Researcher: The target is a flavin reductase from Micromonosporaceae, possibly just one domain of it.

Its sequence is: MTEGTEHLPARPSWDCRVCAQPWPCPPARETLGRGHNRMDLAVKMWDYLEEAARDMPQVPAPELFDRFLRWTQ

The starting nanobody is: QWQLVESGGGLVQAGGSLRLSCTASGFTLSDFYNGWYRQTAGNEREWVAFILKSGLTLYADSVKGRFTISRDNAKNTVYLQMNSLKPEDTAVYYCATRGILRGRSVEYWGQGTPVTVSS

This is the structural model for those sequences.
């Protein structure tokens, strides 16, 4: 469970299952950036933002935008 | 042909209101993520408001409580109602839409509509 697994989010916390940092953590960002062109990544992260906003209604919108979308620009 | 057309910008006194419109042709807005951005001279474009596919709305702190994003699916149009305008709201406002069209990721931007708020 601590071995070589992908940096994926736990639900509903959206903490990384491997490193416990807020997902997408730095390793997850690198993997996502390598696996997608810029436009595909943006759409994928918008889909994640929609899910995260449902799970974390208490988190302010600017924080969610910065966390999920700003790094993809 | 797929387009976004913005309208409603102009000159307004501080404390006033404007309603921006962004109408899509060639695609259905509610299948996409829609939002408004703005840009002042010499600065990066900043997000203002989003409306998600579910209809959930998100606002930047600087506009929360003053601006309202909405979508009229029958008119295929997204609106930005801007109330209690301040000189720092002066910018070119862009509408943007992102999503999947015919299996491909797309990003559409309007041409921008200038807003000037005088004190």

Where is the site?

Modeller: On a helical surface. With each chain numbered sequentially, the target offers hydrophobic residues such as V43, W46 and F65, along with charged R38, D40, D47 and E50. Every structure and outcome here is a prediction, with no affinity measurement behind it. Each candidate is compared with the parent sequence, meaning the best design so far.

Researcher: What does L to I at position 58, in the binder's CDR2, do?

Modeller: The modelled interface stays about the same. Leucine rests against target A61, and isoleucine also reaches F65, while binder K53 gains a salt bridge to target D47. These additions bring no clear benefit, so L58 stays.

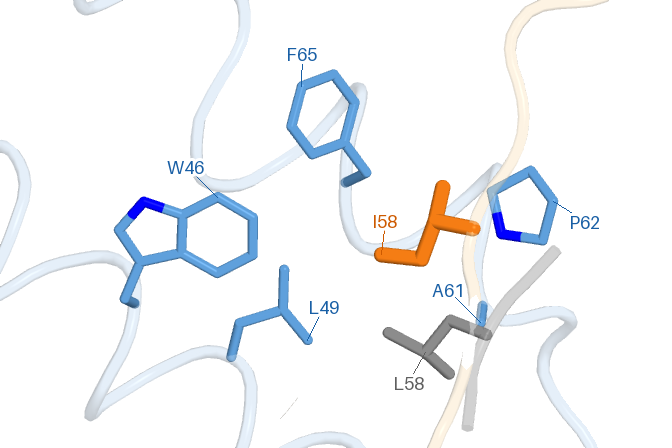
L to I at position 58 near target A61 and F65, with the old side chain gray, the new one orange and target residues blue. These views use one predicted model apiece and draw its polar contacts as dashes; the text counts only contacts that most of the models share.

Researcher: And L to I at position 56 in CDR2, with E to F at position 107 in CDR3?

Modeller: The modelled interface deteriorates. In the parent sequence, L56 grazes target A53 and E107 forms a salt bridge with target R38. The candidate cannot be placed reliably. Losing the charge pair is a plausible cause, but this candidate cannot separate the replacements.

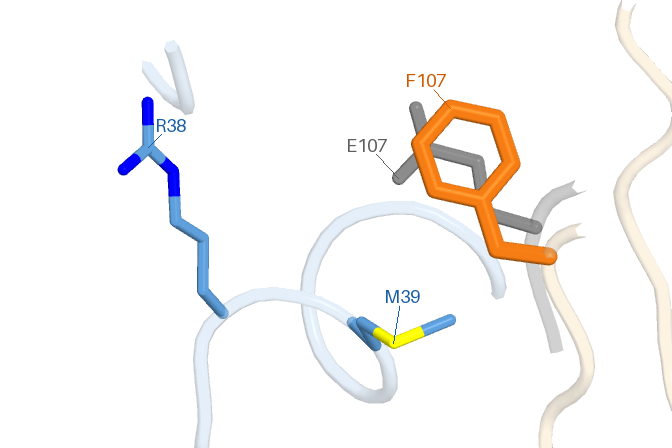
E to F at position 107, with target R38 and M39.

Researcher: What about Y to R at position 33, in CDR1?

Modeller: It deteriorates sharply. Tyrosine lies against target W46 and E50 and hydrogen-bonds to D47. Arginine might seem suited to those acids, yet it yields no dependable pose, suggesting that the ring and hydroxyl fit better than a flexible positive charge.

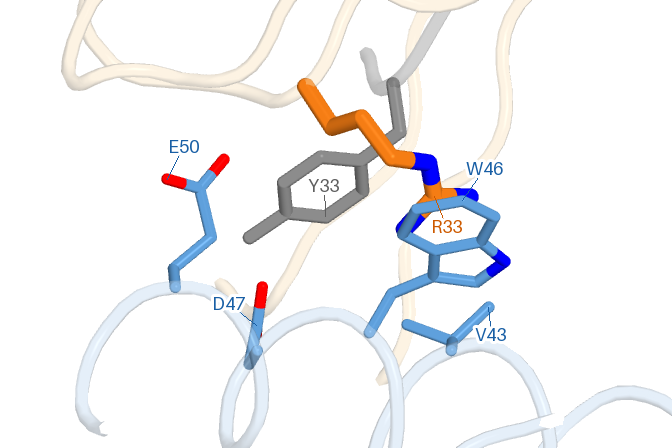
Y to R at position 33, with target W46, D47 and E50.

Researcher: S to E at position 54, in CDR2?

Modeller: There is a large deterioration. Serine hydrogen-bonds to target E50 through both backbone and side chain. With glutamate the placement is uncertain; a longer, negative side chain probably crowds or repels E50.

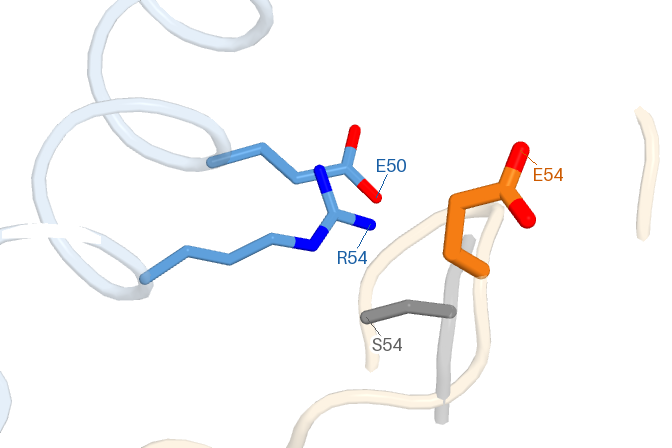
S to E at position 54, with target E50 and R54.

Researcher: How about L to I at position 52 in CDR2, plus S to N at position 105 in CDR3?

Modeller: The modelled interface deteriorates greatly. Binder L52 sits against target W46 and E50, while binder S105 contacts target M39 and hydrogen-bonds to D40. No trustworthy pose remains, and either the altered branching or the larger amide could be responsible.

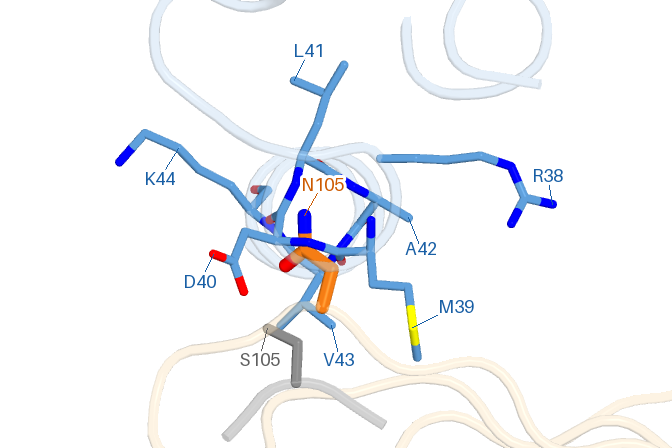
S to N at position 105, laid onto the parent's pose near target M39, D40 and V43.

Researcher: What does E to F at position 107 do alone?

Modeller: It makes the modelled interface deteriorate sharply, leaving the pose unresolved. Phenylalanine cannot pair with the charge on target R38, so this parent sequence appears to depend on that salt bridge.

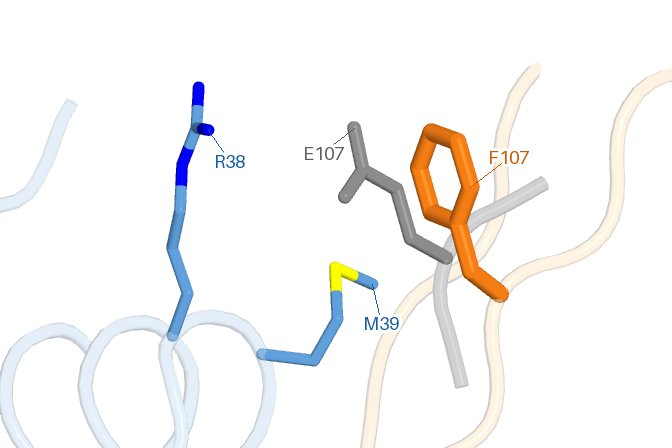
E to F at position 107, beside target R38 and M39.

Researcher: And Y to H at position 33, with L to N at position 52?

Modeller: The deterioration is severe. Both original residues cover target W46 and E50, and the candidate has no reliable placement. A smaller ring and a polar amide probably cover the tryptophan poorly, though their separate effects are unknown.

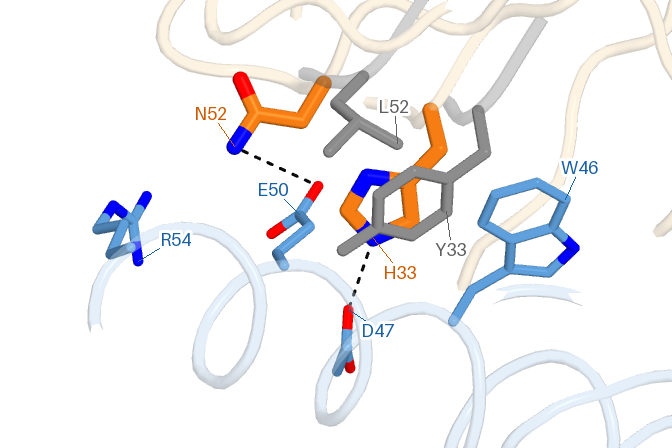
Y to H at position 33 and L to N at position 52, with target W46, D47 and E50.

Researcher: I to T at position 100, in CDR3?

Modeller: The modelled interface is essentially unchanged. Isoleucine packs against target V43, whereas threonine only brushes it, so that hydrophobic contact seems to contribute little. The parent sequence keeps I100.

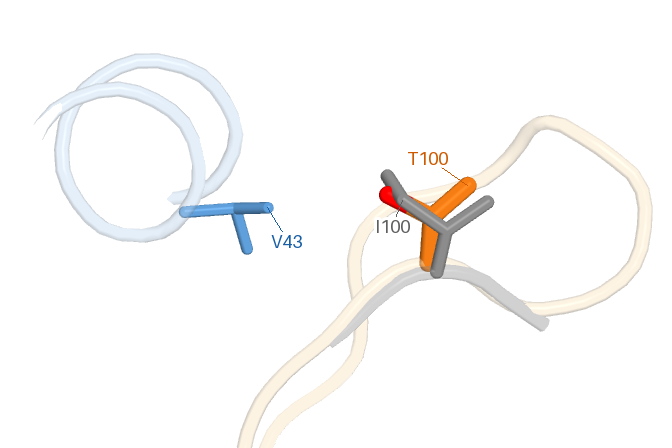
I to T at position 100, with target V43.

Researcher: What about F to Y at position 50 and L to V at position 52, both in CDR2?

Modeller: Together they make it deteriorate greatly. Binder F50 meets target W46 and F65, and binder L52 also leans on that tryptophan. The new pose is uncertain. The hydroxyl may be unwelcome among aromatic rings, or valine may be too short.

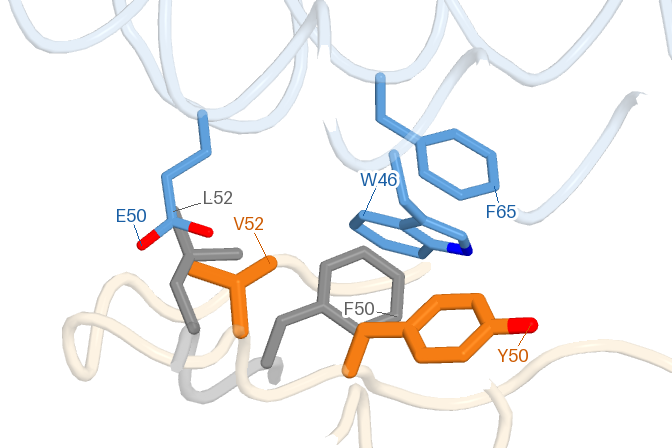
F to Y at position 50 and L to V at position 52, with target W46, E50 and F65.

Researcher: L to W at position 56?

Modeller: The modelled interface deteriorates. Leucine makes only a glancing contact with target A53, and tryptophan gives no settled pose. Its large, rigid ring may not fit there.

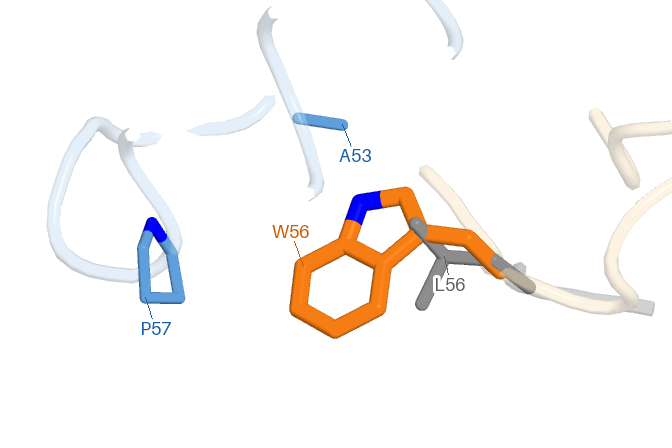
L to W at position 56, with target A53 and P57.

Researcher: How does S to Y at position 54 fare?

Modeller: It brings a deterioration, with no dependable placement. Serine's hydrogen bonds to target E50 probably require a short side chain. Tyrosine is neutral, so size is a likely problem that it shares with glutamate.

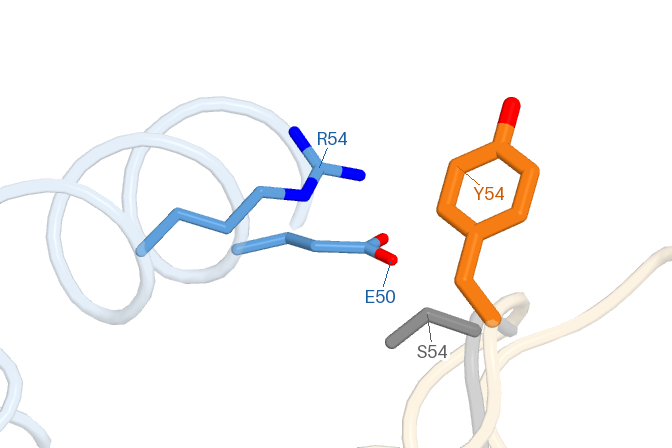
S to Y at position 54, with target E50 and R54.

Researcher: And E to Y at position 107?

Modeller: The modelled interface deteriorates steeply, and the binder cannot be positioned with confidence. A hydroxyl on the ring is apparently no substitute for glutamate's charge opposite target R38.

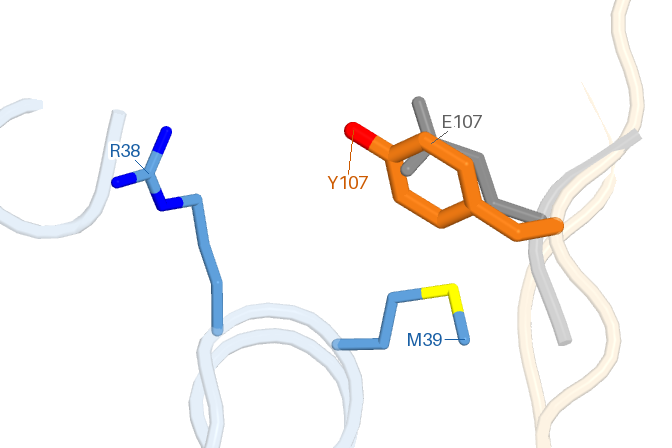
E to Y at position 107, with target R38 and M39.

Researcher: L to F at position 58, together with E to R at position 107?

Modeller: It deteriorates, and the pose is unclear. Arginine would put a positive charge beside target R38, while phenylalanine adds bulk where leucine meets target A61. Either could contribute.

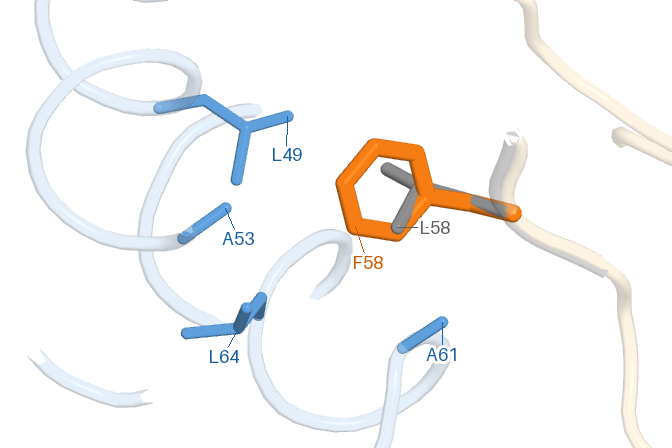
L to F at position 58, laid onto the parent's pose near target L49, A61 and L64.

Researcher: What about R to T at position 98, in CDR3?

Modeller: The modelled interface improves. Arginine only skims target A42 and W46, whereas threonine settles against W46. Binder L56 now packs against target A53, and binder E107 against target M39. A compact, uncharged residue probably lets the surfaces sit closer. This candidate becomes the parent sequence.

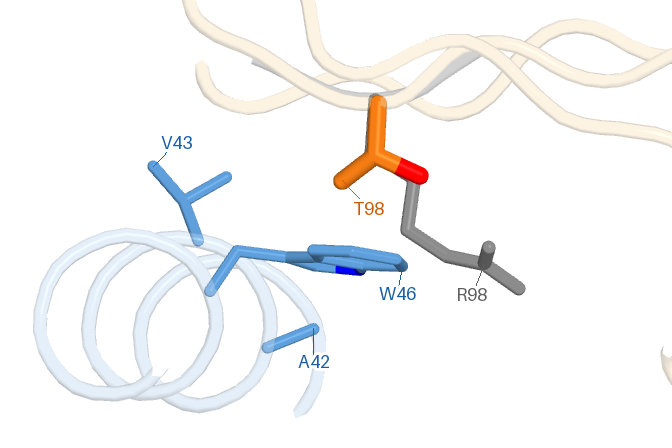
R to T at position 98, with target A42, V43 and W46.

Researcher: And S to N at position 105, alone?

Modeller: A large deterioration follows. Serine fits against target M39 and D40, hydrogen-bonding to the latter, while asparagine leaves no reliable pose. An amide can also donate hydrogen bonds, so the likely trouble is size or geometry.

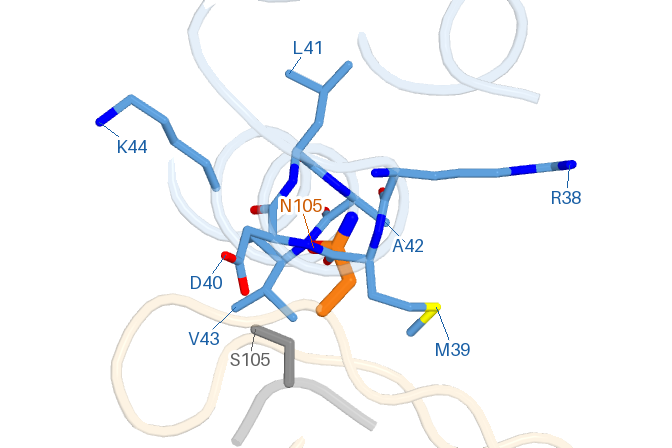
S to N at position 105, overlaid on the parent's pose beside target M39, D40 and V43.

Researcher: What does I to T at position 100 do in this parent sequence?

Modeller: Here the modelled interface improves, and T100 is carried forward. Packing against target V43 again dwindles to a light touch, so the contacts do not explain the gain. The same replacement is neutral alongside binder R98, suggesting that its effect depends on the rest of the loop.

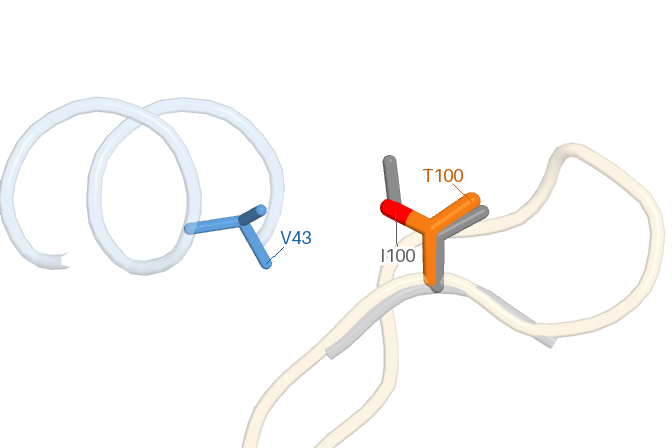
I to T at position 100, beside target V43.

Researcher: And E to F at position 107 in this parent sequence?

Modeller: The modelled interface deteriorates, so E107 stays. Both side chains contact target M39, and binder L52 gains a contact with target L49. This parent shows no salt bridge at position 107, so the contacts leave the loss unexplained, though glutamate may still be attracted to target R38 at longer range.

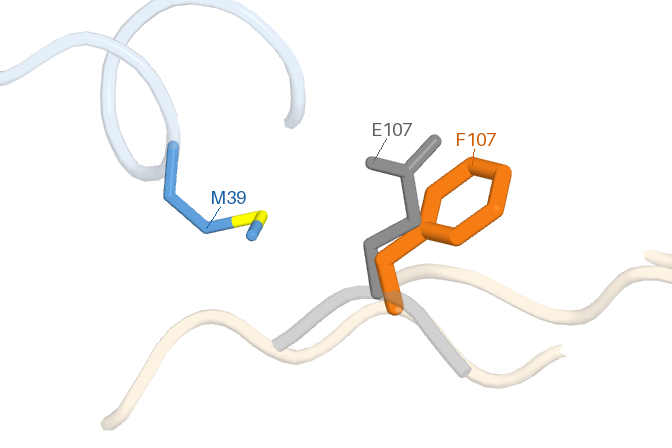
E to F at position 107, with target M39.

Researcher: T to I at position 28, in CDR1?

Modeller: The modelled interface holds about level. Neither residue makes a lasting contact with the target, and the parent sequence stays as it is.

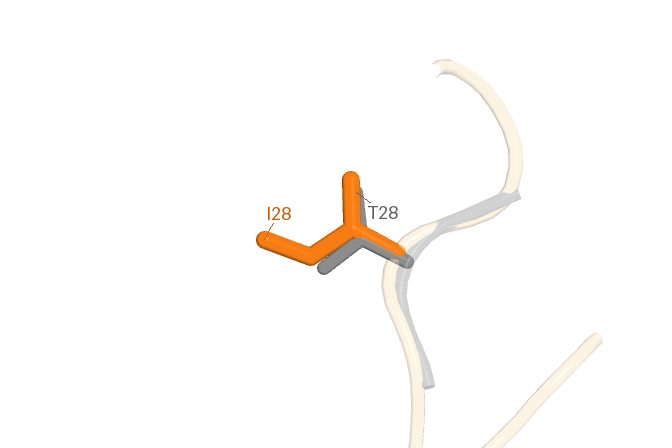
T to I at position 28, with no target residue near enough to be drawn.

Researcher: What about T to I at position 28 with L to I at position 56?

Modeller: With this pair the modelled interface improves, and both are kept. Position 28 still makes no steady contact, but I56 reaches target R54 as well as the A53 that leucine meets. Since I28 alone changes little, I56 is the likelier contributor, perhaps because branching nearer the backbone suits this stretch of helix.

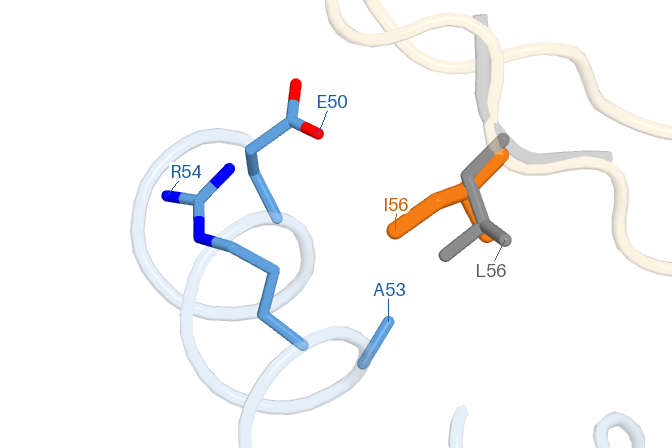
L to I at position 56, with target E50, A53 and R54.

Researcher: Which candidate ranks best overall?

Modeller: The one combining I28, I56, T98 and T100. Its modelled interface improves greatly on the start and is predicted with confidence.

Its sequence is: QWQLVESGGGLVQAGGSLRLSCTASGFILSDFYNGWYRQTAGNEREWVAFILKSGITLYADSVKGRFTISRDNAKNTVYLQMNSLKPEDTAVYYCATTGTLRGRSVEYWGQGTPVTVSS

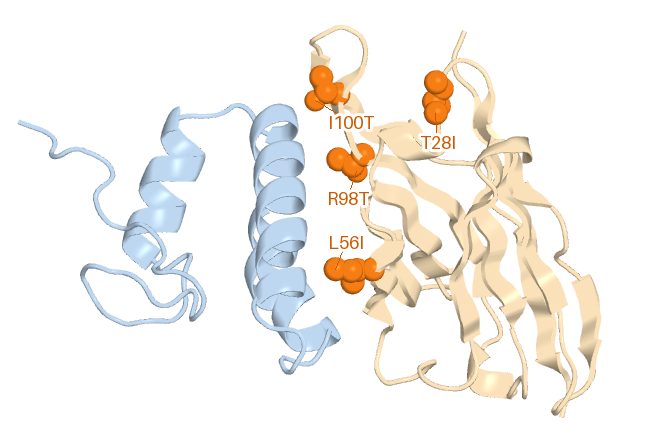
The whole final complex, with the target pale blue, the binder pale orange and the side chains that differ from the start as orange spheres.

Researcher: What does this target want from a binder?

Modeller: The predictions favor close packing around target W46, supplied by the binder's aromatic Y33 and F50, aliphatic L52 and compact T98. Binder L58 and framework W47 extend the hydrophobic contact to target A61, and binder I56 covers target A53 and R54.

For the charged residues, they favor well-fitted partners: binder Y33 for target D47, small serines at positions 54 and 105 for target E50 and D40, and glutamate at 107 for target R38. Threonine is preferred at 100 once T98 is present.

They disfavor arginine at binder positions 33 and 98, larger residues in place of those serines, tryptophan at 56 and aromatic rings at 107. Replacements at 50 and 52 also look risky, although that evidence comes only from paired changes.